Designing a nanobody against a Sorangium TIGR00266 family protein

The target was a TIGR00266 family protein from Sorangium, possibly a single domain of it: MQVNLLYRPSQALAQCWLDPGERVFAESGALVGMSTNVRVETQSGGIMSGLKRMLAGESFYRNAFAAQGGRGEVLFATPLSGDMAVLEVGDRQWCVQSSAYVASSPDVEVRTRSSGLRGFFSGAGLFALETAGQGQMIIGAFGALEELEVRGHVVIDTGHIAAWESTLACRIGKNTSTWLGTWLSGEGLVCHVEGNGSLWVQSRNAGRYGAAIGARLAPRQP

The starting nanobody, numbered sequentially rather than by an antibody scheme, was: EVQLVESGGGLVQPGGSLRLSCAASGFTISNYIMAWFRQAPGKEREFVAESDTSGNTGYGASVVGRFTMSRDDSKNTVYLQMNSLRAEDTAVYYCAAAVPIRPYVFQLYWGQGTLVTVSS

Predicted complex (target, then binder):
């Protein structure tokens, strides 16, 4: 699979070129367009929500896109404006916020994290995914996307996390570890990241953006 | 090289007083949140006190009214004045700095700690 990231850094679009018979897996809402020779493959003949699969304890739901009869093109974007990155999976494995996952090559497995961080983003309807296997994964950000090197101990507002190396220990701070939460988010929810490895961050907070817009909308009718 | 070096720990009787110092090098404390934590054997690290960049201080519920944190930016040093000490204040006391990498990401630096023992 050949990946080109177009219109970076503000409005990135992932262009995936597939050899005949090659597949790419993607989050169901990521598709922008595809060539006429690309087939969408779904399990059980329909699309199930990622939340429903997560509650059932299964793998994270993804659509497959397969090229037929020739080279295929598939275009992906995130619903919020921002940058993208291609992460190599193999010697390095990643944890990724569910909203930051865009697409991956066939031998990259993506599963909901089974413990420790299961409720990490649950207040926003988000969750953590973990990679296995080998290949490429595309992540997207709200706003700018940046790789930070963690050495020792870093504290981050949970709304600004995109991805991190699975070797890093991440935990939500409560009692003593919430002392910086007021300074970072104003809500006291932070992640303590410890170890040595990469942490991918986004410059904007989707939850805060949603709250700001929601406060200006008319109340919904029942 | 960022370093935080605590000093002033020791043995003290209940009701006594002790002053801890934390000398910082490799950065200037005037622009960063500085804090004290403590860890008793077998327990999780507990927040004790903080001092923000504007000089405002905050304290953990277990020490409020007894401990006072101050900073001397000219000496690049923070202090923890501990009064009315109790046996439950026995712990290793750590100095910490929160250094912003971004408005939403802080690098934490920790000192090696200084032991405070409150015993008759």
């Amino acid at each position: 699979m050949q990946v080109n990231l177009l219109y970076r850094p503000s409005q990135a679009l992932a262009q995936c070129w597939l050899d005949p018979g090659e597949r790419v897996f993607a989050e169901s809402g990521a598709l922008v367009g595809m060539s006429t020779n690309v087939r969408v493959e779904t399990q059980s003949g329909g699309i199930m929500s990622g939340l429903k699969r997560m509650l059932a304890g299964e793998s994270f739901y993804r659509n497959a896109f397969a090229a037929q009869g020739g080279r295929g093109e598939v275009l992906f974007a995130t619903p919020l404006s921002g940058d993208m990155a291609v992460l190599e999976v193999g010697d390095r494995q990643w944890c990724v916020q569910s909203s930051a996952y865009v697409a991956s090559s066939p031998d990259v497995e993506v599963r909901t994290r089974s413990s420790g961080l299961r409720g990490f983003f649950s207040g926003a309807g988000l969750f953590a995914l973990e990679t296995a296997g080998q290949g490429q994964m595309i992540i997207g950000a709200f706003g700018a996307l940046e790789e930070l090197e963690v050495r020792g101990h870093v504290v981050i507002d949970t709304g600004h996390i995109a991805a991190w190396e699975s070797t890093l220990a991440c935990r939500i701070g409560k009692n003593t570890s919430t002392w910086l939460g007021t300074w970072l988010s104003g809500e006291g929810l932070v992640c303590h990241v410890e170890g040595n490895g990469s942490l991918w961050v986004q410059s904007r907070n989707a939850g805060r953006y949603g709250a700001a817009i929601g406060a200006r909308l008319a109340p919904r009718q029942p | 090289e960022v370093q935080l070096v605590e000093s002033g720990g020791g043995l003290v009787q209940p009701g006594g007083s002790l002053r801890l110092s934390c000398a910082a090098s490799g950065f200037t404390i005037s622009n960063y949140i500085m804090a004290w934590f403590r860890q008793a054997p077998g327990k999780e690290r507990e927040f004790v006190a903080e001092s923000d960049t504007s000089g405002n201080t905050g304290y953990g519920a277990s020490v409020v009214g007894r401990f006072t944190m101050s900073r001397d930016d000219s000496k690049n040093t923070v202090y923890l004045q501990m009064n009315s000490l109790r046996a439950e204040d026995t712990a290793v006391y750590y100095c910490a700095a929160a250094v912003p990498i971004r408005p939403y990401v802080f690098q934490l630096y920790w000192g090696q700690g200084t032991l405070v023992t409150v015993s008759s």

All structures and binding effects described here were computed, and only experiments could confirm them.

The first mutant, I101S+L108E, altered the binder's CDR3 loop. I101 had rested against target L148, while L108 had touched target H153, V155 and W179 and shared a backbone hydrogen bond with H153. The mutant was predicted to bind far worse than the starting design, which remained the template, the best design so far. No reliable binding pose emerged, perhaps because two hydrophobic contacts had been given up for polar side chains.

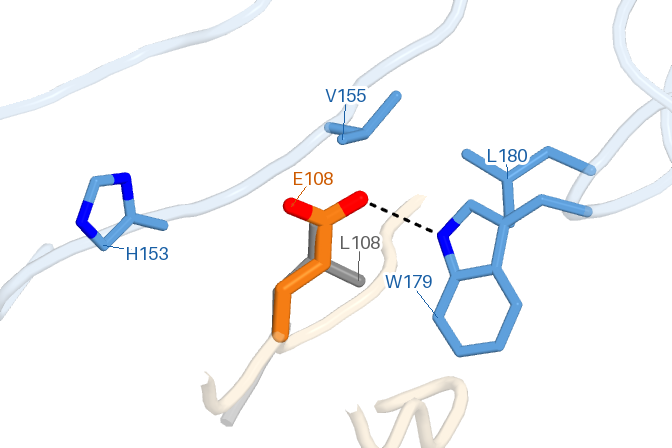
L108E beside target H153, V155, W179 and L180, with the old side chain gray, the new one orange and target residues blue. These views use one predicted model apiece and draw its polar contacts as dashes; a bond that most other predictions lack is treated as absent in the text.

In I33V+I101L, the substitutions fell on a CDR1 residue lying against target W179 and W183 and on the neighbor of target L148. Predicted binding was about the same, and the template was kept. V33 reached both tryptophans, but L101 found no lasting partner and binder F47 left W179, suggesting that neither lost contact was essential.

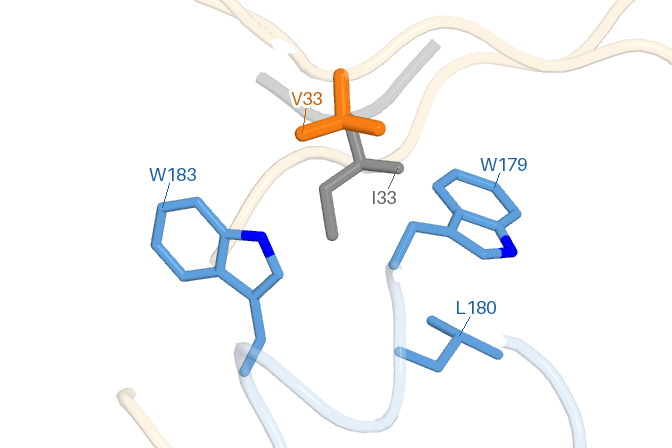
I33V with target W179, L180 and W183.

Next came D52G+R102N+Y104R. D52, in CDR2, had made no stable contact, and R102 had formed a salt bridge with target E146. Y104 had lain against target H160, V201 and S203, its backbone bonded to that of D157. This mutant was expected to be a far weaker binder and was dropped. It could not be placed confidently on the target. Losing the charge pair or the aromatic ring could have been responsible.

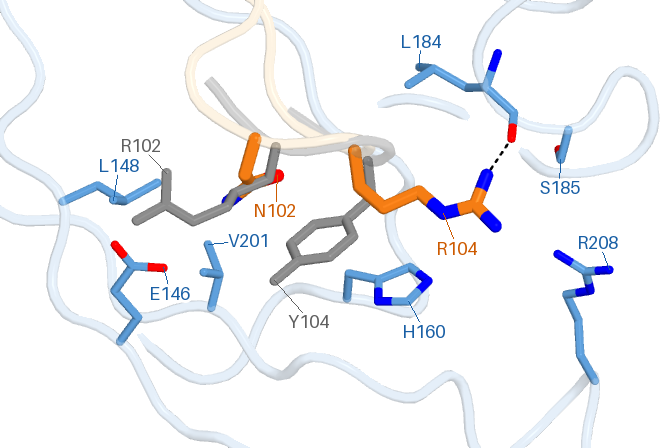
Y104R and R102N amid target residues including E146, H160, V201 and R208.

I101S+L108F again replaced the isoleucine beside target L148 and the leucine beside target H153, V155 and W179. It was predicted to bind far worse, leaving the template unchanged. With the pose again uncertain, the effect of the small polar serine could not be separated from that of the bulky ring.

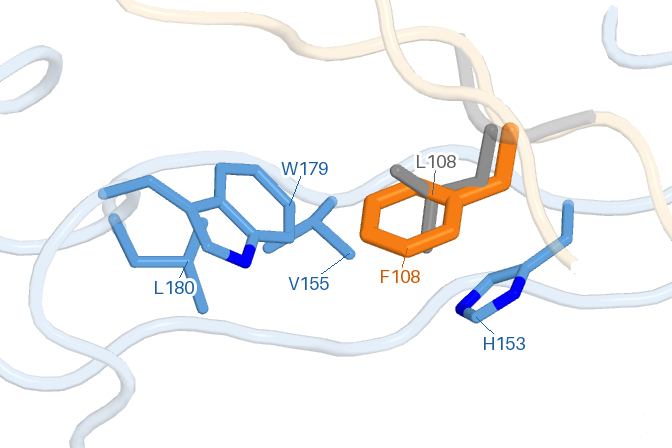
L108F with target H153, V155, W179 and L180.

V99I+Q107F+L108I combined three CDR3 substitutions. V99 had lacked a regular partner, Q107 had hydrogen-bonded to the target backbone at R151 and H153, and L108 had paired with the H153 backbone. The result was expected to be a weaker binder and was set aside. The nanobody sat differently, with F107 taking over the backbone bond and the contacts with H153 and V155, while I108 disengaged. The loop had apparently slipped into a less favorable register along the target strand.

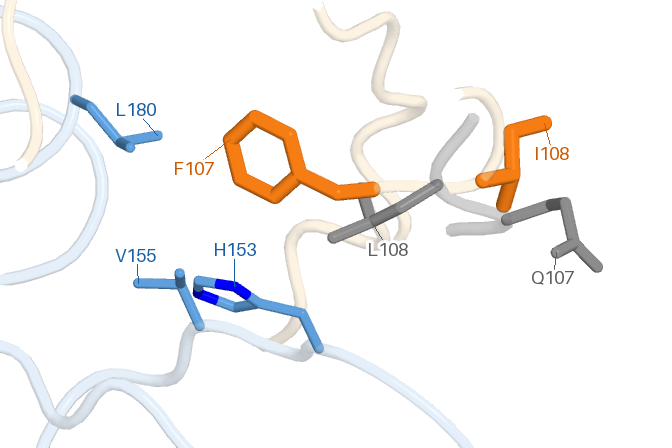
Q107F and L108I near target H153, V155 and L180, with the old binder overlaid on the new pose.

F106Q+L108T replaced the ring that touched target L180 and L184, along with the leucine next to target H153, V155 and W179. The template stayed, as this mutant was predicted to bind worse. Both positions kept their backbone bonds, to V155 and H153 respectively, and T108 added a hydrogen bond to the H153 backbone. However, Q106 traded the leucines for target W183, and T108 packed only against W179. The extra bond probably did not repay the lost hydrophobic contact.

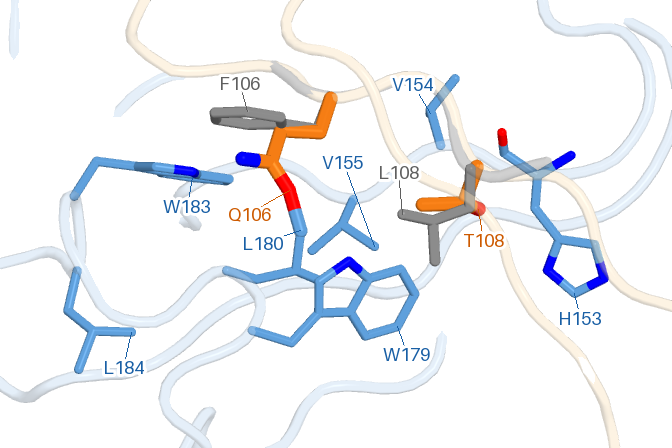
F106Q and L108T with target residues including H153, V155, W179, L180, W183 and L184.

D52E+V105L+F106V changed the unengaged D52, the valine touching target L148 and I156, and the ring touching target L180 and L184. It was predicted to bind about as well as the template and was not adopted. On the target, E52 grazed T182, L105 met V154 and I156, and V106 met W183 and L184 with its backbone bond intact. Binder P100 and Y104 also gained contacts, so one hydrophobic arrangement seemed to stand in for another.

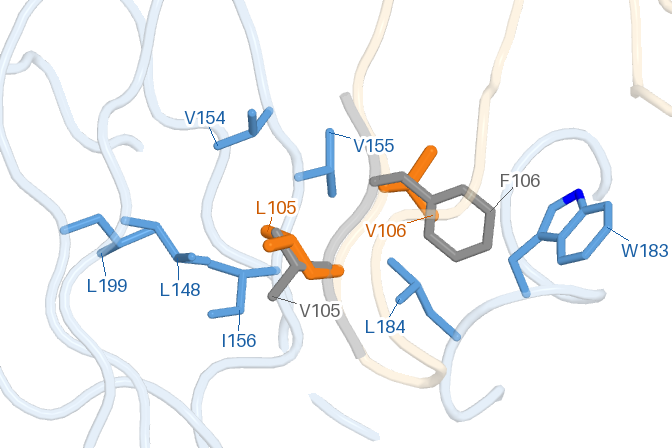
F106V and V105L among target residues including L148, V154, I156, W183 and L184.

In Y104S+F106Y, the old tyrosine had contacted target H160, V201 and S203, and the old phenylalanine target L180 and L184. A weaker binder was expected, so neither substitution was retained. The backbone bonds survived a shift in pose, but S104 packed only against H160 and Y106 only against L184. Serine was probably too small to cover the tyrosine's site, though the new hydroxyl at 106 may also have mattered.

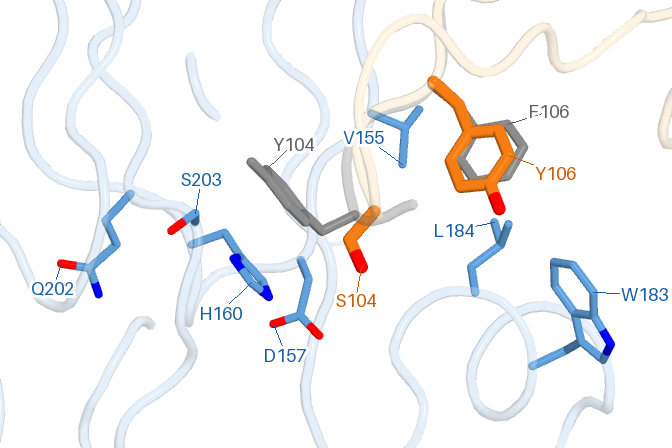
Y104S and F106Y with target residues including V155, D157, H160, L184 and S203.

Y104F+F106A changed the same two aromatic residues, one beside target H160 and V201, the other beside target L180 and L184. Predicted binding hardly moved, and the template stood. F104 preserved the tyrosine's contacts and added target I156, while A106 kept its backbone bond and touched target W183. In this pairing, both the hydroxyl at 104 and the ring at 106 appeared dispensable.

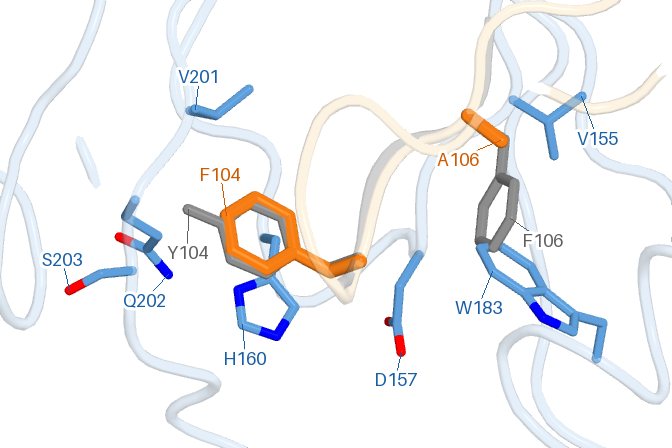
Y104F and F106A with target residues including V155, D157, H160, W183 and V201.

I33Q+P100R+V105M spanned two loops. I33 had touched target W179 and W183, P100 had made no consistent contact, and V105 had touched target L148 and I156. This mutant was predicted to bind better and became the template. Q33 retained both tryptophans, R100 brushed W183, and M105 reached target V154 as well as L148 and I156. Binder Y104 and L108 gained target I156 and L180, respectively. The longer, flexible methionine plausibly covered the hydrophobic strand surface more fully, although its contribution was not isolated.

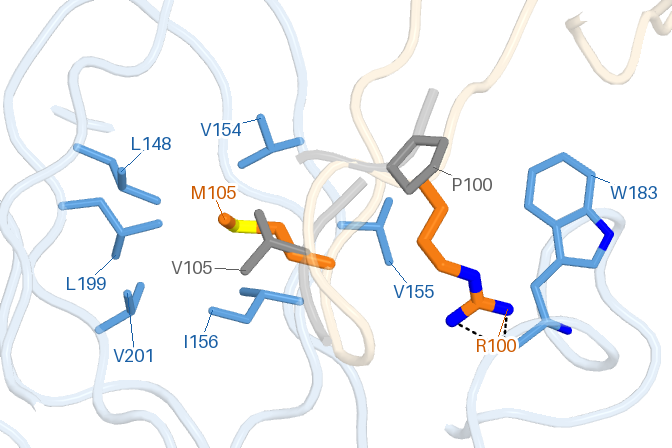
V105M and P100R with target residues including L148, V154, I156 and W183.

On this template, A96P+L108V replaced an alanine touching target W179 and a leucine touching target H153, V155, W179 and L180. The mutant was expected to be a stronger binder, and both substitutions were carried forward. P96 stayed against W179, and V108 kept H153, W179 and the backbone bond. Elsewhere, binder Q33 gained target L180 and binder D52 gained target W183. Proline may have stiffened the base of CDR3, or the compact, strand-favoring valine may have let the binder settle more closely.

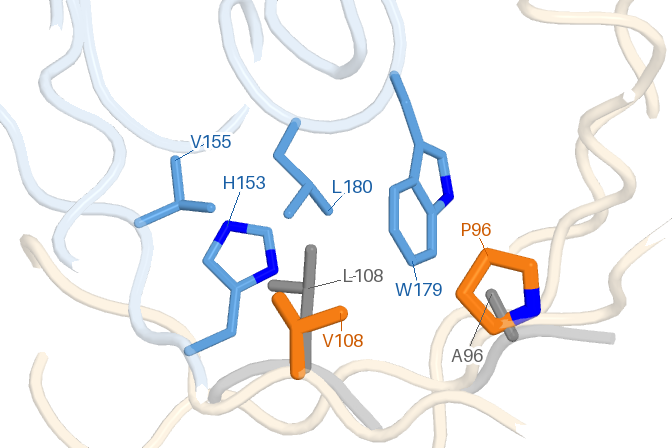
L108V and A96P beside target H153, V155, W179 and L180.

P103I+V108F altered a proline in glancing contact with target L184 and the valine against target H153 and W179. It was predicted to bind far worse than the template and was discarded. I103 still only skimmed L184. F108 added target V155 and L180, but binder D52, A98 and Q107 lost their links to target W183, L180 and R151, respectively. The large ring may have wedged its neighbors away, and removing proline may have loosened the loop.

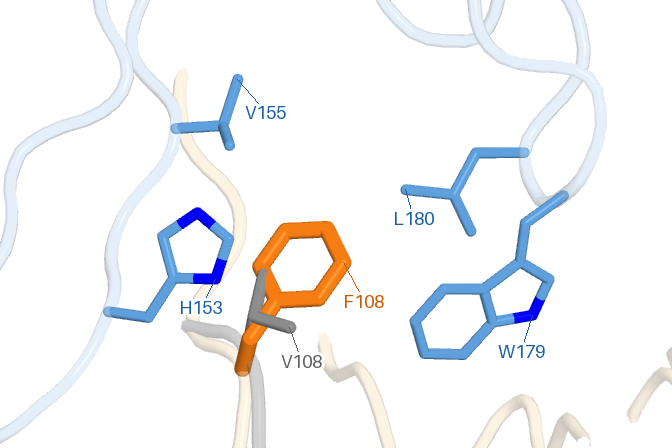
V108F with target H153, V155, W179 and L180.

Q33I+E50Q restored the starting isoleucine where glutamine now touched target L180, and neutralized a CDR2 glutamate lying against target W179. Predicted to bind better, this mutant became the template. I33 contacted target L180 and W183, and Q50 hydrogen-bonded to W179. A neutral amide probably cost less to bury beside tryptophan than a charge did, and isoleucine suited the nonpolar surroundings, but either could have driven the gain.

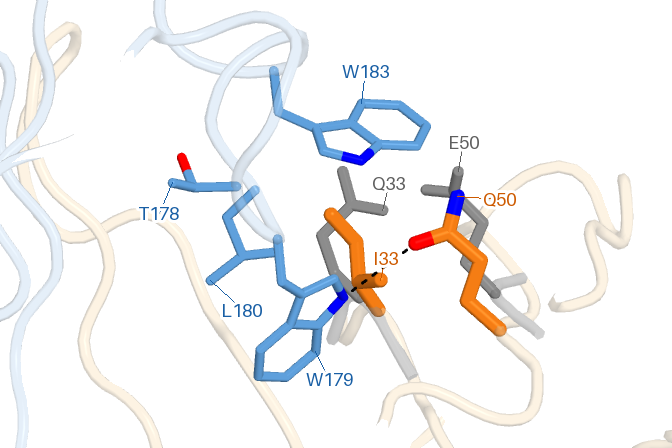
Q33I and E50Q with target T178, W179, L180 and W183.

A35E+Y104F+F106R replaced a CDR1 alanine against target W179, the tyrosine against target I156, H160 and V201, and the phenylalanine against target L180, W183 and L184. It was expected to be a far weaker binder, and the template was retained. F104 matched the tyrosine's contacts, whereas R106 kept its backbone bond but lost both leucines. E35 touched target T178 and W179 and bonded to the latter's backbone, yet binder F47, Q50 and A98 all lost their hold on W179. The two charges in a hydrophobic region were the likeliest cause.

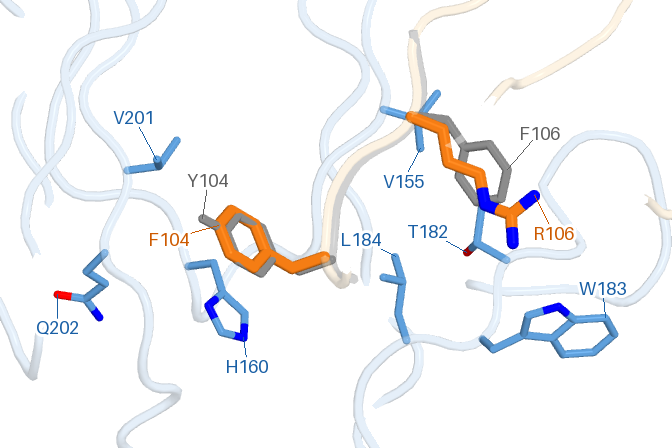
Y104F and F106R with target residues including V155, H160, W183, L184 and V201.

The best design overall carried E50Q+A96P+P100R+V105M+L108V. It had a confidently modelled interface and was predicted to bind far better than the starting nanobody. Its sequence was: EVQLVESGGGLVQPGGSLRLSCAASGFTISNYIMAWFRQAPGKEREFVAQSDTSGNTGYGASVVGRFTMSRDDSKNTVYLQMNSLRAEDTAVYYCPAAVRIRPYMFQVYWGQGTLVTVSS

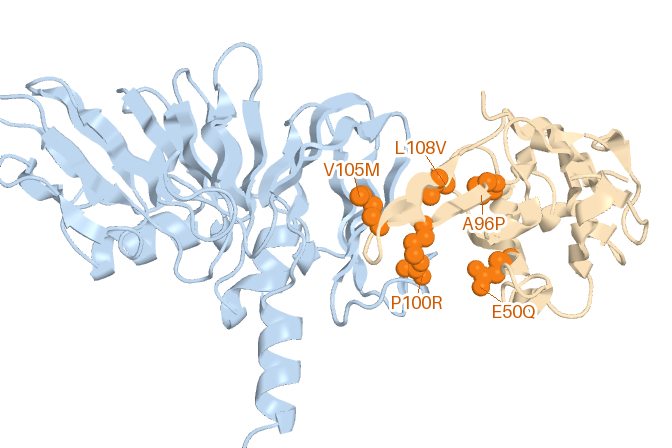
The whole final complex, with the target pale blue, the binder pale orange and side chains that differ from the start as orange spheres.

Taken together, the predictions favored a CDR3 running along the target strand, with the backbones of binder residues 104, 106 and 108 bonded to target D157, V155 and H153. The preferred side chains were an aromatic at 104, a long hydrophobic one at 105, a nonpolar one of adaptable size at 106 and a compact valine at 108. Binder R102 paired with target E146, while binder Q107 and W110 supplied hydrogen bonds around target H153. Target W179, L180 and W183 were best enclosed by a largely nonpolar binder surface of I33, A35, F37, F47, P96 and A98, with neutral Q50 as a hydrogen-bond partner. Because substitutions always came in groups, these individual preferences remained inferences. The predictions disfavored mutants that placed charges at 35, 106 or 108, phenylalanine at 107 or 108, or serine at 101, and those that removed the ring at 104.